Nanobody replacements against a SixA phosphatase family protein

An arginine on a strand of the target offers a positive charge at a site otherwise built from helices and loops. The target is a SixA phosphatase family protein from Aurantimonas sp. CSK15Z-1, and the binder is a nanobody with three binding loops, CDR1, CDR2 and CDR3.

Target sequence: MVDTALPTLMLLRHAHSSWDVAGQRDHDRPLDERGRRDAEDLGKRMAADGLRFDAIFCSTAVRARETLQAVQGGAFPSAAVEWREALYALGEEAYYAAVRSRPQARLTLVVGHNPMVAAFAASLAGSREPQAVAALEHGYPTAALAVLRSSLPLGELAPGCCHLIRLIRPKDGERGFTPTL

Starting nanobody: QVQLVESGGGLVQAGGSLKVSCAASGRSVNFYIMAWFRQAPGKEREFVSGIVDEDYIYYADSVKGRFTISRDNTKNTVSLQMDSLKPEDTAVYYCAARRYRPGDRVTEGYYDYWGQGTQVTVSS

Folding the sequences together gives this model.
Amino acid sequence: MVDTALPTLMLLRHAHSSWDVAGQRDHDRPLDERGRRDAEDLGKRMAADGLRFDAIFCSTAVRARETLQAVQGGAFPSAAVEWREALYALGEEAYYAAVRSRPQARLTLVVGHNPMVAAFAASLAGSREPQAVAALEHGYPTAALAVLRSSLPLGELAPGCCHLIRLIRPKDGERGFTPTL
Amino acid sequence: QVQLVESGGGLVQAGGSLKVSCAASGRSVNFYIMAWFRQAPGKEREFVSGIVDEDYIYYADSVKGRFTISRDNTKNTVSLQMDSLKPEDTAVYYCAARRYRPGDRVTEGYYDYWGQGTQVTVSS
């Protein structure tokens, strides 16, 4: 039997990070205390929703890796993490390439960076959802998670093919993580 | 296509302050790497400051500690607060933008979109 449920893509901007170490390369900046707390809180919300990712792509930047580690402390099952320097170093096309590389995935997590992750989310929602695009333009802070439903298999991901279900920010409170129209 | 318009230039005494702003239209500044360049008479355009996101801001050595770049997504602007101005800061200031790609963000060739410039003049 073929499952016809639409795939879901979750786009996480890394949590707040620090310039505490003199001479530190940007790639190597770690989370600060606020960033760790925000990522842990998000992980608890995700675990409460029983999410099981069958694909995870994460930037190689230390702050992205630490964000994922803190979120995974919420105990969602480990798909193998695909570490992608391109999510740190290249443009939004690297985000398309990563997601498309798992064409049959049902629930995919990407951990990345602005401005690329915001631009990627806005591209997927497209001009048909002007309120969604406006929200992404004005509110994609560190540790924010966008939830998008794709009308296409993820191997065919294209601009305008997604619906923004939710954008979760660190201060959005105690609500569970529920897909809606 | 993003369109960029600078404003806020003018005449100021040495030691004074001035803020220049870059208003963007067509697209959100949140989707771009943004920078300020300047060009003094008879000189090549040179990098002043850039912003990748709120956590990654960079400056030319000649302006560090005196200039502050900022971005306002609500007003769709990028601004440059210039303090402790010197006569050698006299130039036309240009706003520039690029969708992210690999490259040297301190060179003018990295950027695709440019404003018309705003004149800043610092008198002795």
């Amino acid at each position: 039997m073929v499952d016809t449920a639409l795939p879901t893509l979750m786009l996480l901007r890394h949590a707040h990070s620090s310039w505490d170490v003199a001479g530190q390369r940007d790639h190597d900046r770690p989370l600060d205390e606020r960033g760790r707390r925000d990522a842990e809180d998000l992980g608890k919300r995700m675990a409460a929703d029983g999410l099981r990712f069958d694909a995870i792509f994460c930037s190689t930047a230390v702050r992205a890796r630490e964000t994922l580690q803190a979120v995974q402390g919420g105990a969602f099952p480990s798909a193998a993490v695909e570490w992608r320097e391109a999510l740190y170093a290249l443009g939004e096309e690297a985000y398309y390439a990563a997601v498309r590389s798992r064409p049959q995935a049902r629930l995919t997590l990407v951990v990345g960076h602005n401005p690329m992750v915001a631009a990627f989310a806005a591209s997927l929602a497209g001009s048909r959802e002007p309120q969604a695009v406006a929200a992404l333009e004005h509110g994609y802070p560190t540790a924010a998670l966008a939830v998008l439903r794709s009308s296409l298999p993820l191997g065919e991901l294209a601009p305008g093919c997604c619906h923004l279900i939710r954008l979760i920010r660190p201060k959005d409170g105690e609500r569970g993580f529920t897909p809606t129209l | 296509q993003v369109q960029l318009v600078e404003s806020g230039g003018g005449l100021v005494q040495a030691g004074g302050s001035l803020k220049v702003s870059c208003a963007a239209s067509g697209r959100s500044v949140n989707f771009y790497i943004m920078a300020w360049f300047r060009q003094a008479p008879g000189k090549e355009r040179e990098f002043v400051s850039g912003i990748v996101d709120e956590d990654y801001i960079y400056y030319a050595d000649s302006v560090k500690g005196r200039f502050t770049i900022s971005r306002d997504n609500t007003k769709n602007t990028v601004s440059l607060q210039m303090d402790s101005l010197k006569p050698e800061d006299t130039a036309v200031y240009y706003c520039a933008a690029r969708r992210y790609r690999p490259g040297d963000r301190v060179t003018e060739g990295y950027y695709d979109y440019w404003g018309q410039g705003t004149q800043v003049t610092v008198s002795s």

That arginine is R13, with residues numbered sequentially along each chain rather than by an antibody scheme. All structures and effects on binding described here are computed predictions, not laboratory measurements. Each variant makes one replacement in the parent, the best nanobody so far.

1. Problem: What does D55E, a longer acid in CDR2, do? Solution: Computed binding goes down. In the parent, D55 forms a salt bridge with target R13 and backbone hydrogen bonds with target W19 and R29. The variant has no reliable pose. Since the charge is preserved, side-chain length probably matters here.

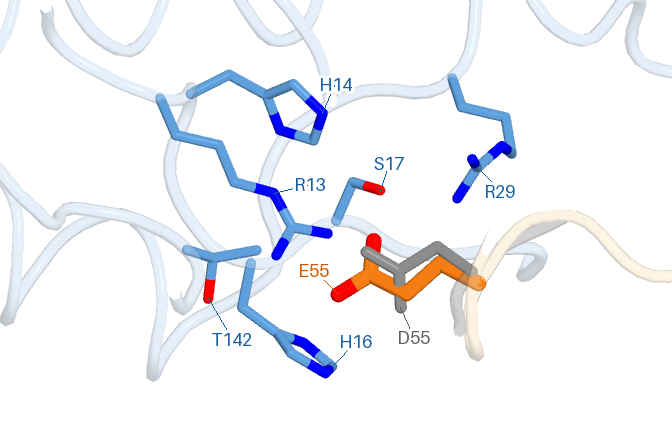
D55E laid onto the parent's pose near target R13, H16 and R29, with the old side chain gray, the new one orange and target residues blue. Here and below, any dashes link polar atoms that lie close in one sampled model; the description keeps to bonds found in a majority of the models.

2. Problem: How does D53Q, a neutral amide in CDR2, fare? Solution: It lowers computed binding. D53 also pairs with target R13, and with glutamine the nanobody's placement becomes uncertain. Glutamine can form hydrogen bonds, but it is longer and lacks the charge for a salt bridge.

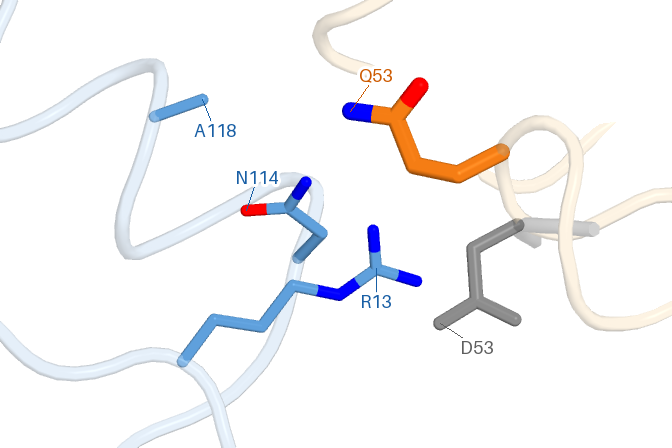
D53Q beside target R13, N114 and A118.

3. Problem: What follows when F31Y adds a hydroxyl in CDR1? Solution: Computed binding falls. F31 rests against target A118, A119, A122 and E137, while the variant yields no dependable arrangement. A polar hydroxyl may be hard to accommodate on this alanine-rich surface.

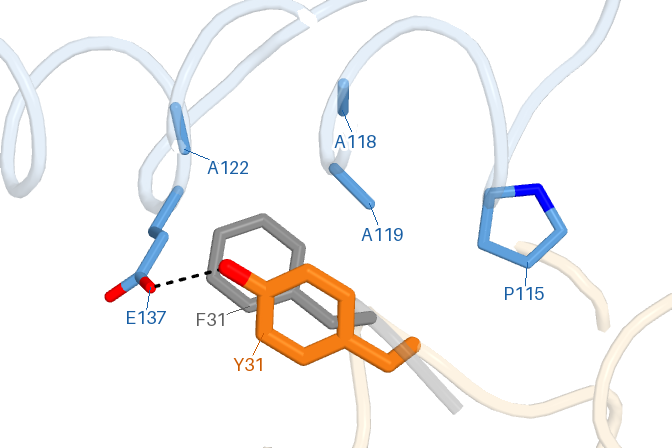
F31Y with target A118, A119, A122 and E137.

4. Problem: What follows when Y100F removes a hydroxyl in CDR3? Solution: The result is lower computed binding. Y100 lies against target L90 and G91, and the variant cannot be placed with confidence. The hydroxyl seems useful, although these packing contacts do not explain why.

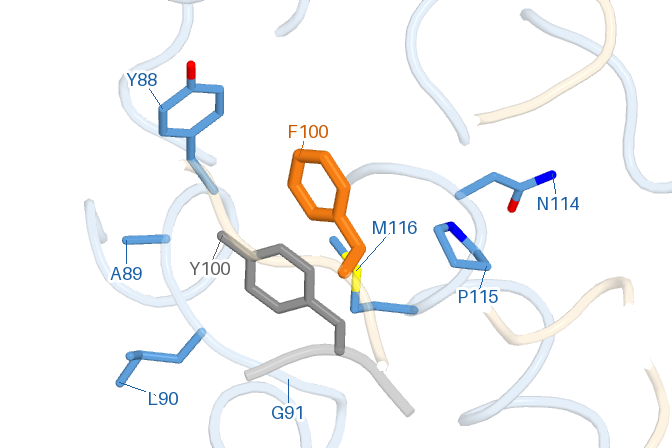
Y100F with target residues including L90, G91 and M116.

5. Problem: What is the effect of an aromatic ring in CDR2, through D53F? Solution: Computed binding drops. The parent's salt bridge to target R13 is no longer possible, and no clear pose emerges. A bulky, nonpolar ring is probably a poor substitute for a small acid here.

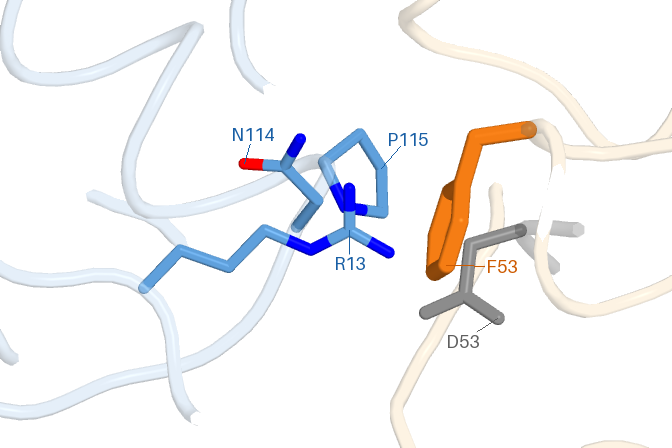
D53F near target R13, N114 and P115.

6. Problem: How does D55N, from acid to amide in CDR2, compare? Solution: It takes computed binding down. Asparagine keeps roughly the shape of D55 but cannot make its salt bridge to target R13, and the pose is uncertain. Together with D55E, this suggests that both charge and length count.

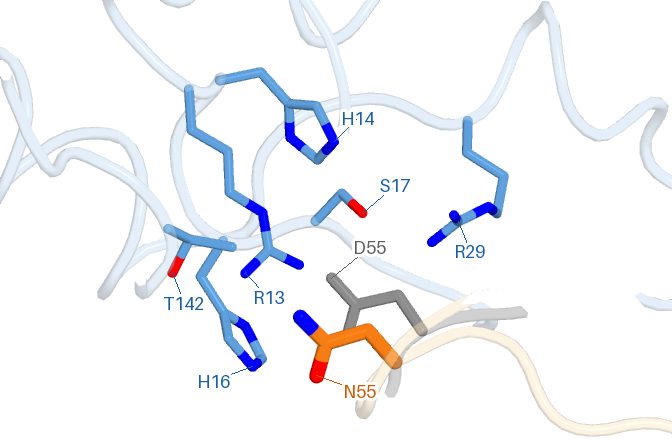
D55N with target R13, H16, S17 and R29.

7. Problem: What happens with Y56G in CDR2? Solution: Computed binding declines. Y56 sits against target W19 and D26, whereas the glycine variant has no settled placement. Losing the ring likely removes useful packing, and glycine may also loosen the loop.

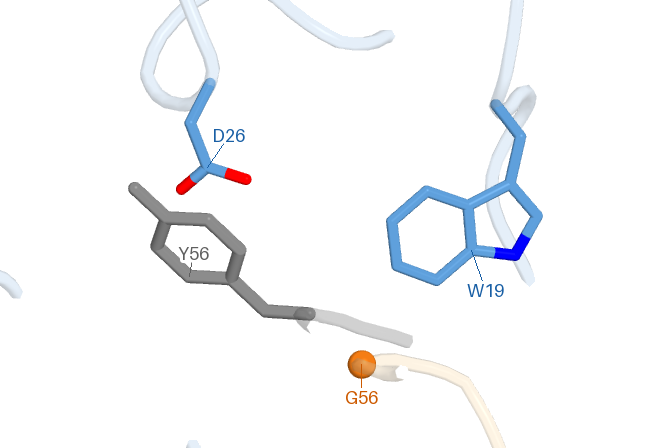
Y56G beside target W19 and D26.

8. Problem: What does proline do in CDR2, as D53P? Solution: Computed binding goes down. Proline cannot reproduce the ionic link from D53 to target R13, and the modelled complex is unreliable. Its restricted backbone could add to the cost of the missing charge.

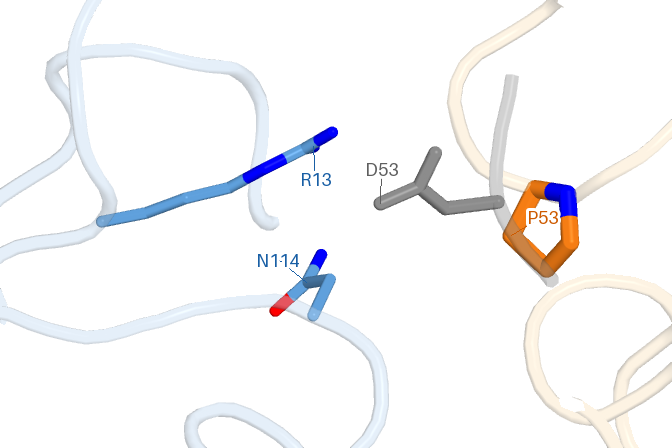
D53P near target R13 and N114.

9. Problem: How does D53G fare at the same position? Solution: This variant has lower computed binding. It has no side chain to reach target R13 and no trustworthy pose. Glutamine, phenylalanine, proline and glycine differ widely in shape, so their shared lack of negative charge is the simplest explanation.

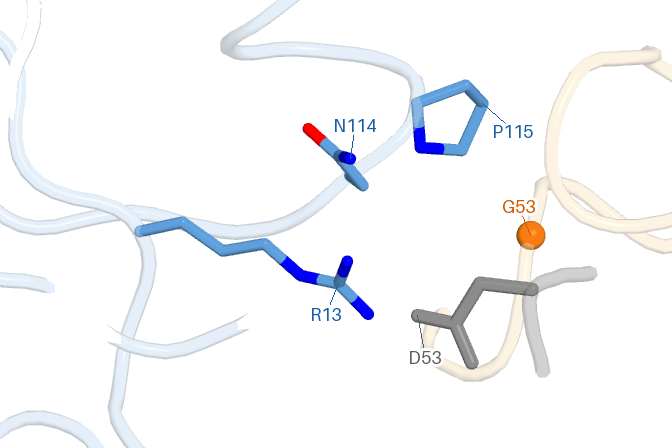
D53G with target R13, N114 and P115.

10. Problem: What comes of V52L, a larger hydrophobic residue in CDR2? Solution: Computed binding falls, and the starting design remains the parent. V52 only grazes target N114 and P115, and the variant's placement is unresolved. Such light contact explains little, though leucine might disturb the loop carrying the acids.

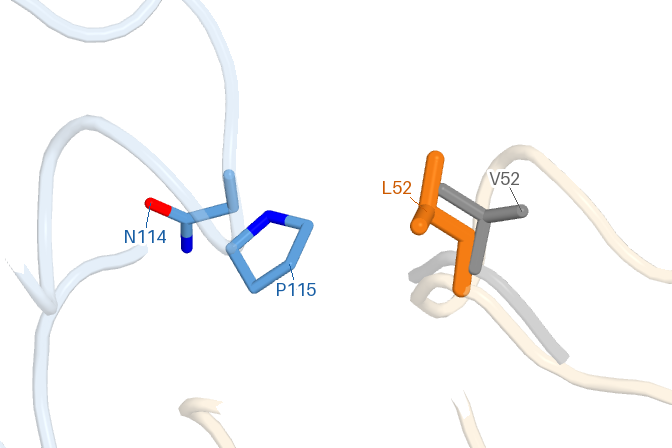
V52L laid onto the parent's pose near target N114 and P115.

11. Problem: What does proline do in CDR3, as G103P? Solution: Computed binding goes up, and this variant becomes the parent. Neither residue at position 103 makes steady contact with the target, and neighboring P102 loses its packing against target L90. The contacts do not explain the gain, but proline may stiffen the loop in a useful shape.

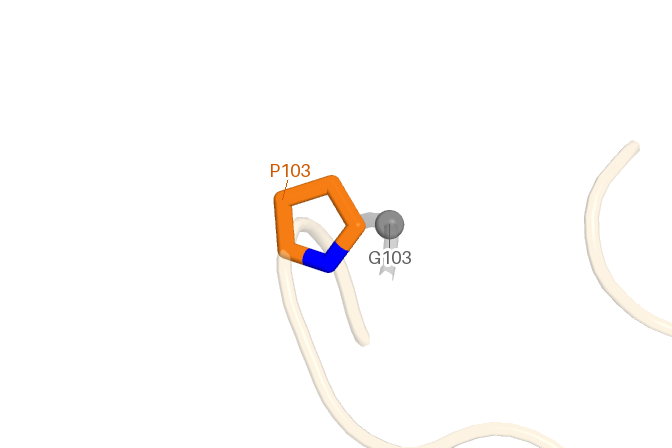
G103P with the old binder laid onto the new pose and no target residue close enough to draw.

12. Problem: How does R27A in CDR1 compare? Solution: Computed binding drops steeply. R27 only brushes target A119 in the parent, yet the alanine variant cannot be reliably positioned. That contact is too slight to explain the loss, so arginine's charge or reach may matter in another way.

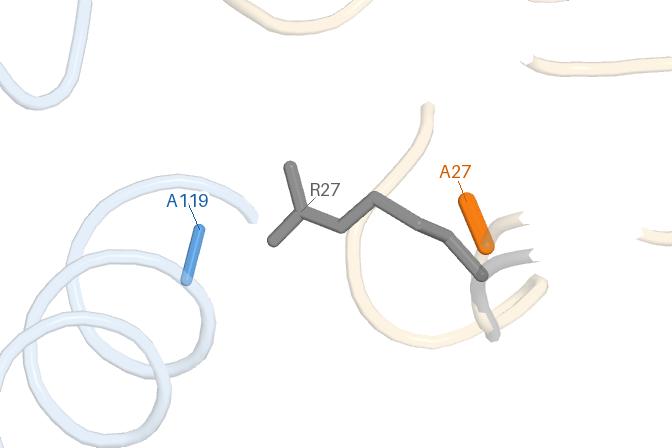
R27A beside target A119.

13. Problem: What happens with P102S in CDR3? Solution: Computed binding rises sharply, and P102S joins G103P in the parent. P102 scarcely meets target Y88 and A89, whereas S102 packs against A89 and makes a backbone-to-backbone hydrogen bond with it. Unlike proline, serine has a backbone NH to donate, which may help the loop fit. Binder R101 gains packing against target Y88 and hydrogen bonds to the backbones of Y88 and A89, while leaving M116 and the like-charged R29. Binder N30 loses a hydrogen bond to the backbone of target L136.

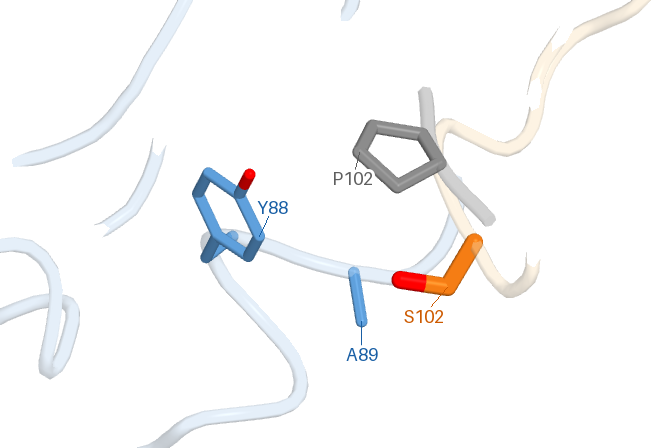
P102S with target Y88 and A89.

14. Problem: What is the effect of F31S, a small polar residue in CDR1? Solution: It sends computed binding far down. F31 covers target A118, A119, A122 and E137, and with serine no convincing pose remains. Serine is probably too small and polar for this patch.

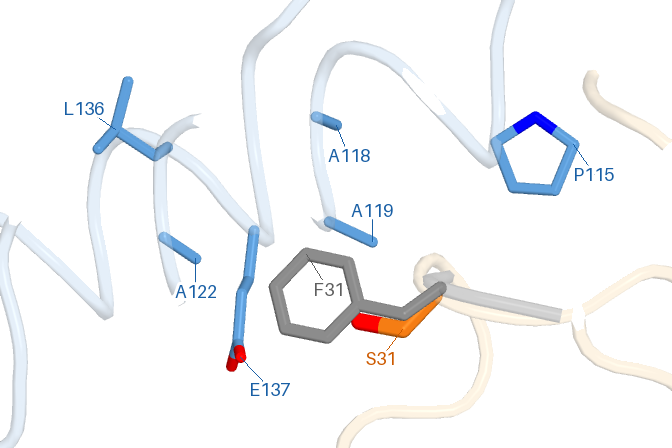
F31S near target A118, A119, A122 and E137.

15. Problem: How does I33P in CDR1 fare? Solution: It raises computed binding and is carried forward. I33 packs against target P115, while P33 meets both P115 and M116. Binder R27 gains a hydrogen bond to the backbone of target A119, and binder R101 gains a backbone hydrogen bond with target L90 and packing against H113. Packing is lost between binder Y100 and target G91, and from binder R101 and S102 to target A89. The compact ring may let the loops seat more favorably.

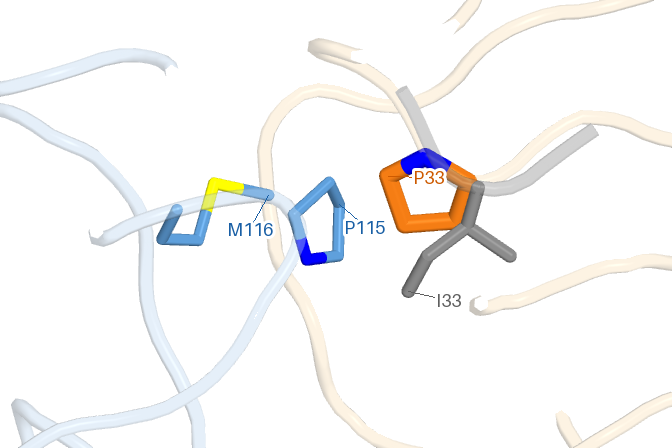
I33P beside target P115 and M116.

16. Problem: What comes of Y32E, an acid in CDR1? Solution: Computed binding goes down by a large margin. Y32 makes only glancing contact with target P115, and the variant's pose is uncertain, so contacts give no clear answer. The ring may support the loop, or glutamate may be repelled by target E92.

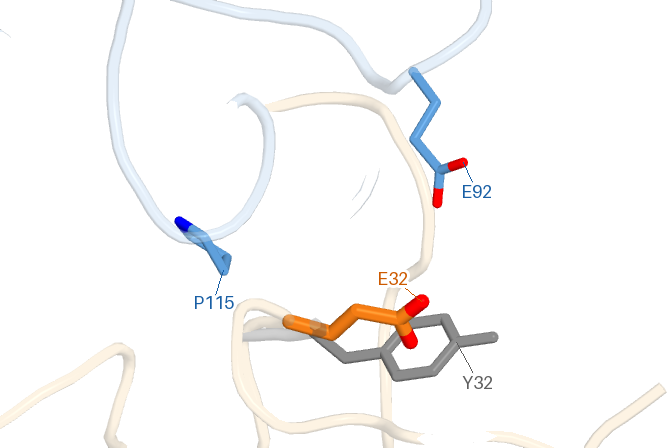
Y32E laid onto the parent's pose near target E92 and P115.

17. Problem: What does F31L, an aliphatic residue in CDR1, do? Solution: Computed binding holds about level, and the parent keeps F31. Leucine retains packing against target A118, A119 and E137 but not A122, and binder R27 loses its hydrogen bond to A119. Set beside tyrosine and serine, this suggests that nonpolar bulk matters more than aromaticity.

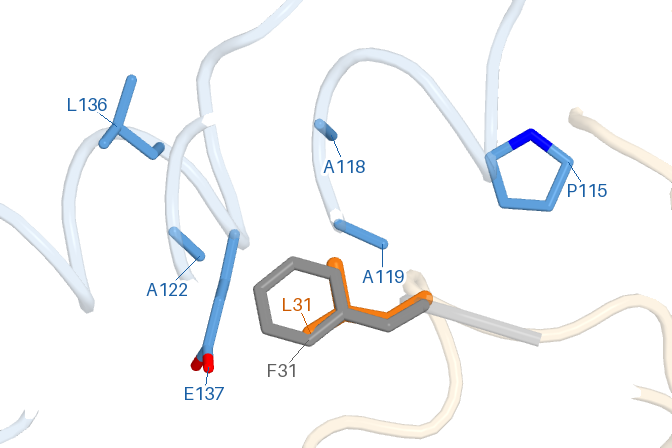
F31L with target A118, A119, A122 and E137.

18. Problem: What follows when Y56F removes a hydroxyl in CDR2? Solution: Computed binding is essentially unchanged, so the parent stays. F56 lies against target W19 and D26 as tyrosine does, though binder S102 loses one hydrogen bond to the backbone of target A89. Given the decline with glycine, the ring appears to be the useful part.

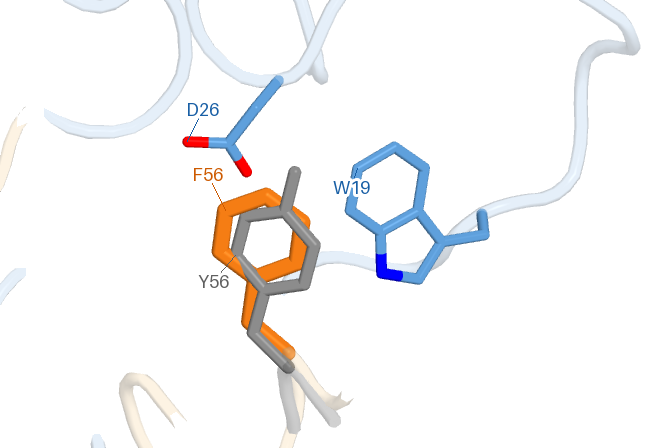
Y56F beside target W19 and D26.

The best design overall is variant 15, which carries I33P, P102S and G103P. Its computed binding is far above that of the starting nanobody, and its interface is confidently predicted.

Final nanobody: QVQLVESGGGLVQAGGSLKVSCAASGRSVNFYPMAWFRQAPGKEREFVSGIVDEDYIYYADSVKGRFTISRDNTKNTVSLQMDSLKPEDTAVYYCAARRYRSPDRVTEGYYDYWGQGTQVTVSS

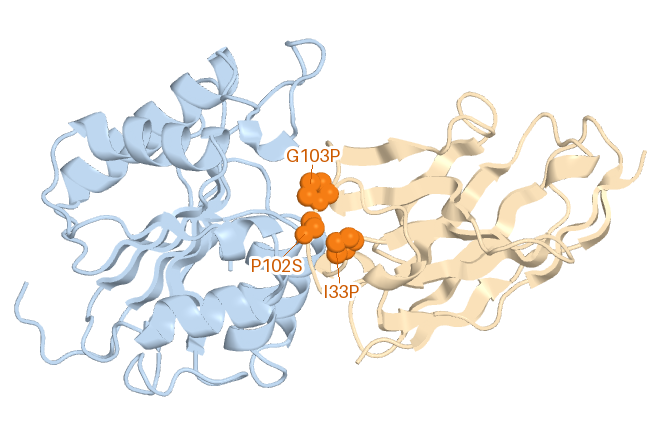
The whole final complex, with the target pale blue, the binder pale orange and the side chains changed by I33P, P102S and G103P as orange spheres.

What does this target want from a binder? In CDR2, the predictions favor acids facing target R13, which pairs with binder D53 and E54 in the final model. They also favor aspartate at 55, judging from the starting design, although its salt bridge is not among the final contacts. Position 56 suits an aromatic ring against target W19 and D26.

In CDR1, they favor phenylalanine or leucine at 31 on the target's alanine-rich helix, and proline at 33 against target P115 and M116. Binder Y32 is worth keeping, as is R27, which forms a salt bridge with target E92 in the final model.

In CDR3, they favor tyrosine at 100 against target L90, with R101 and S102 hydrogen bonding along the target backbone around A89. In the final model, binder R101 also pairs with target D26, and binder P103 rests against target D26 and Y88.

The predictions argue against removing the charge at binder positions 53 or 55, lengthening 52 or 55, putting a polar group at 31, or dropping the hydroxyl at 100. They also disfavor alanine at 27, glutamate at 32, glycine at 56, and proline at 102, where a free backbone NH appears useful.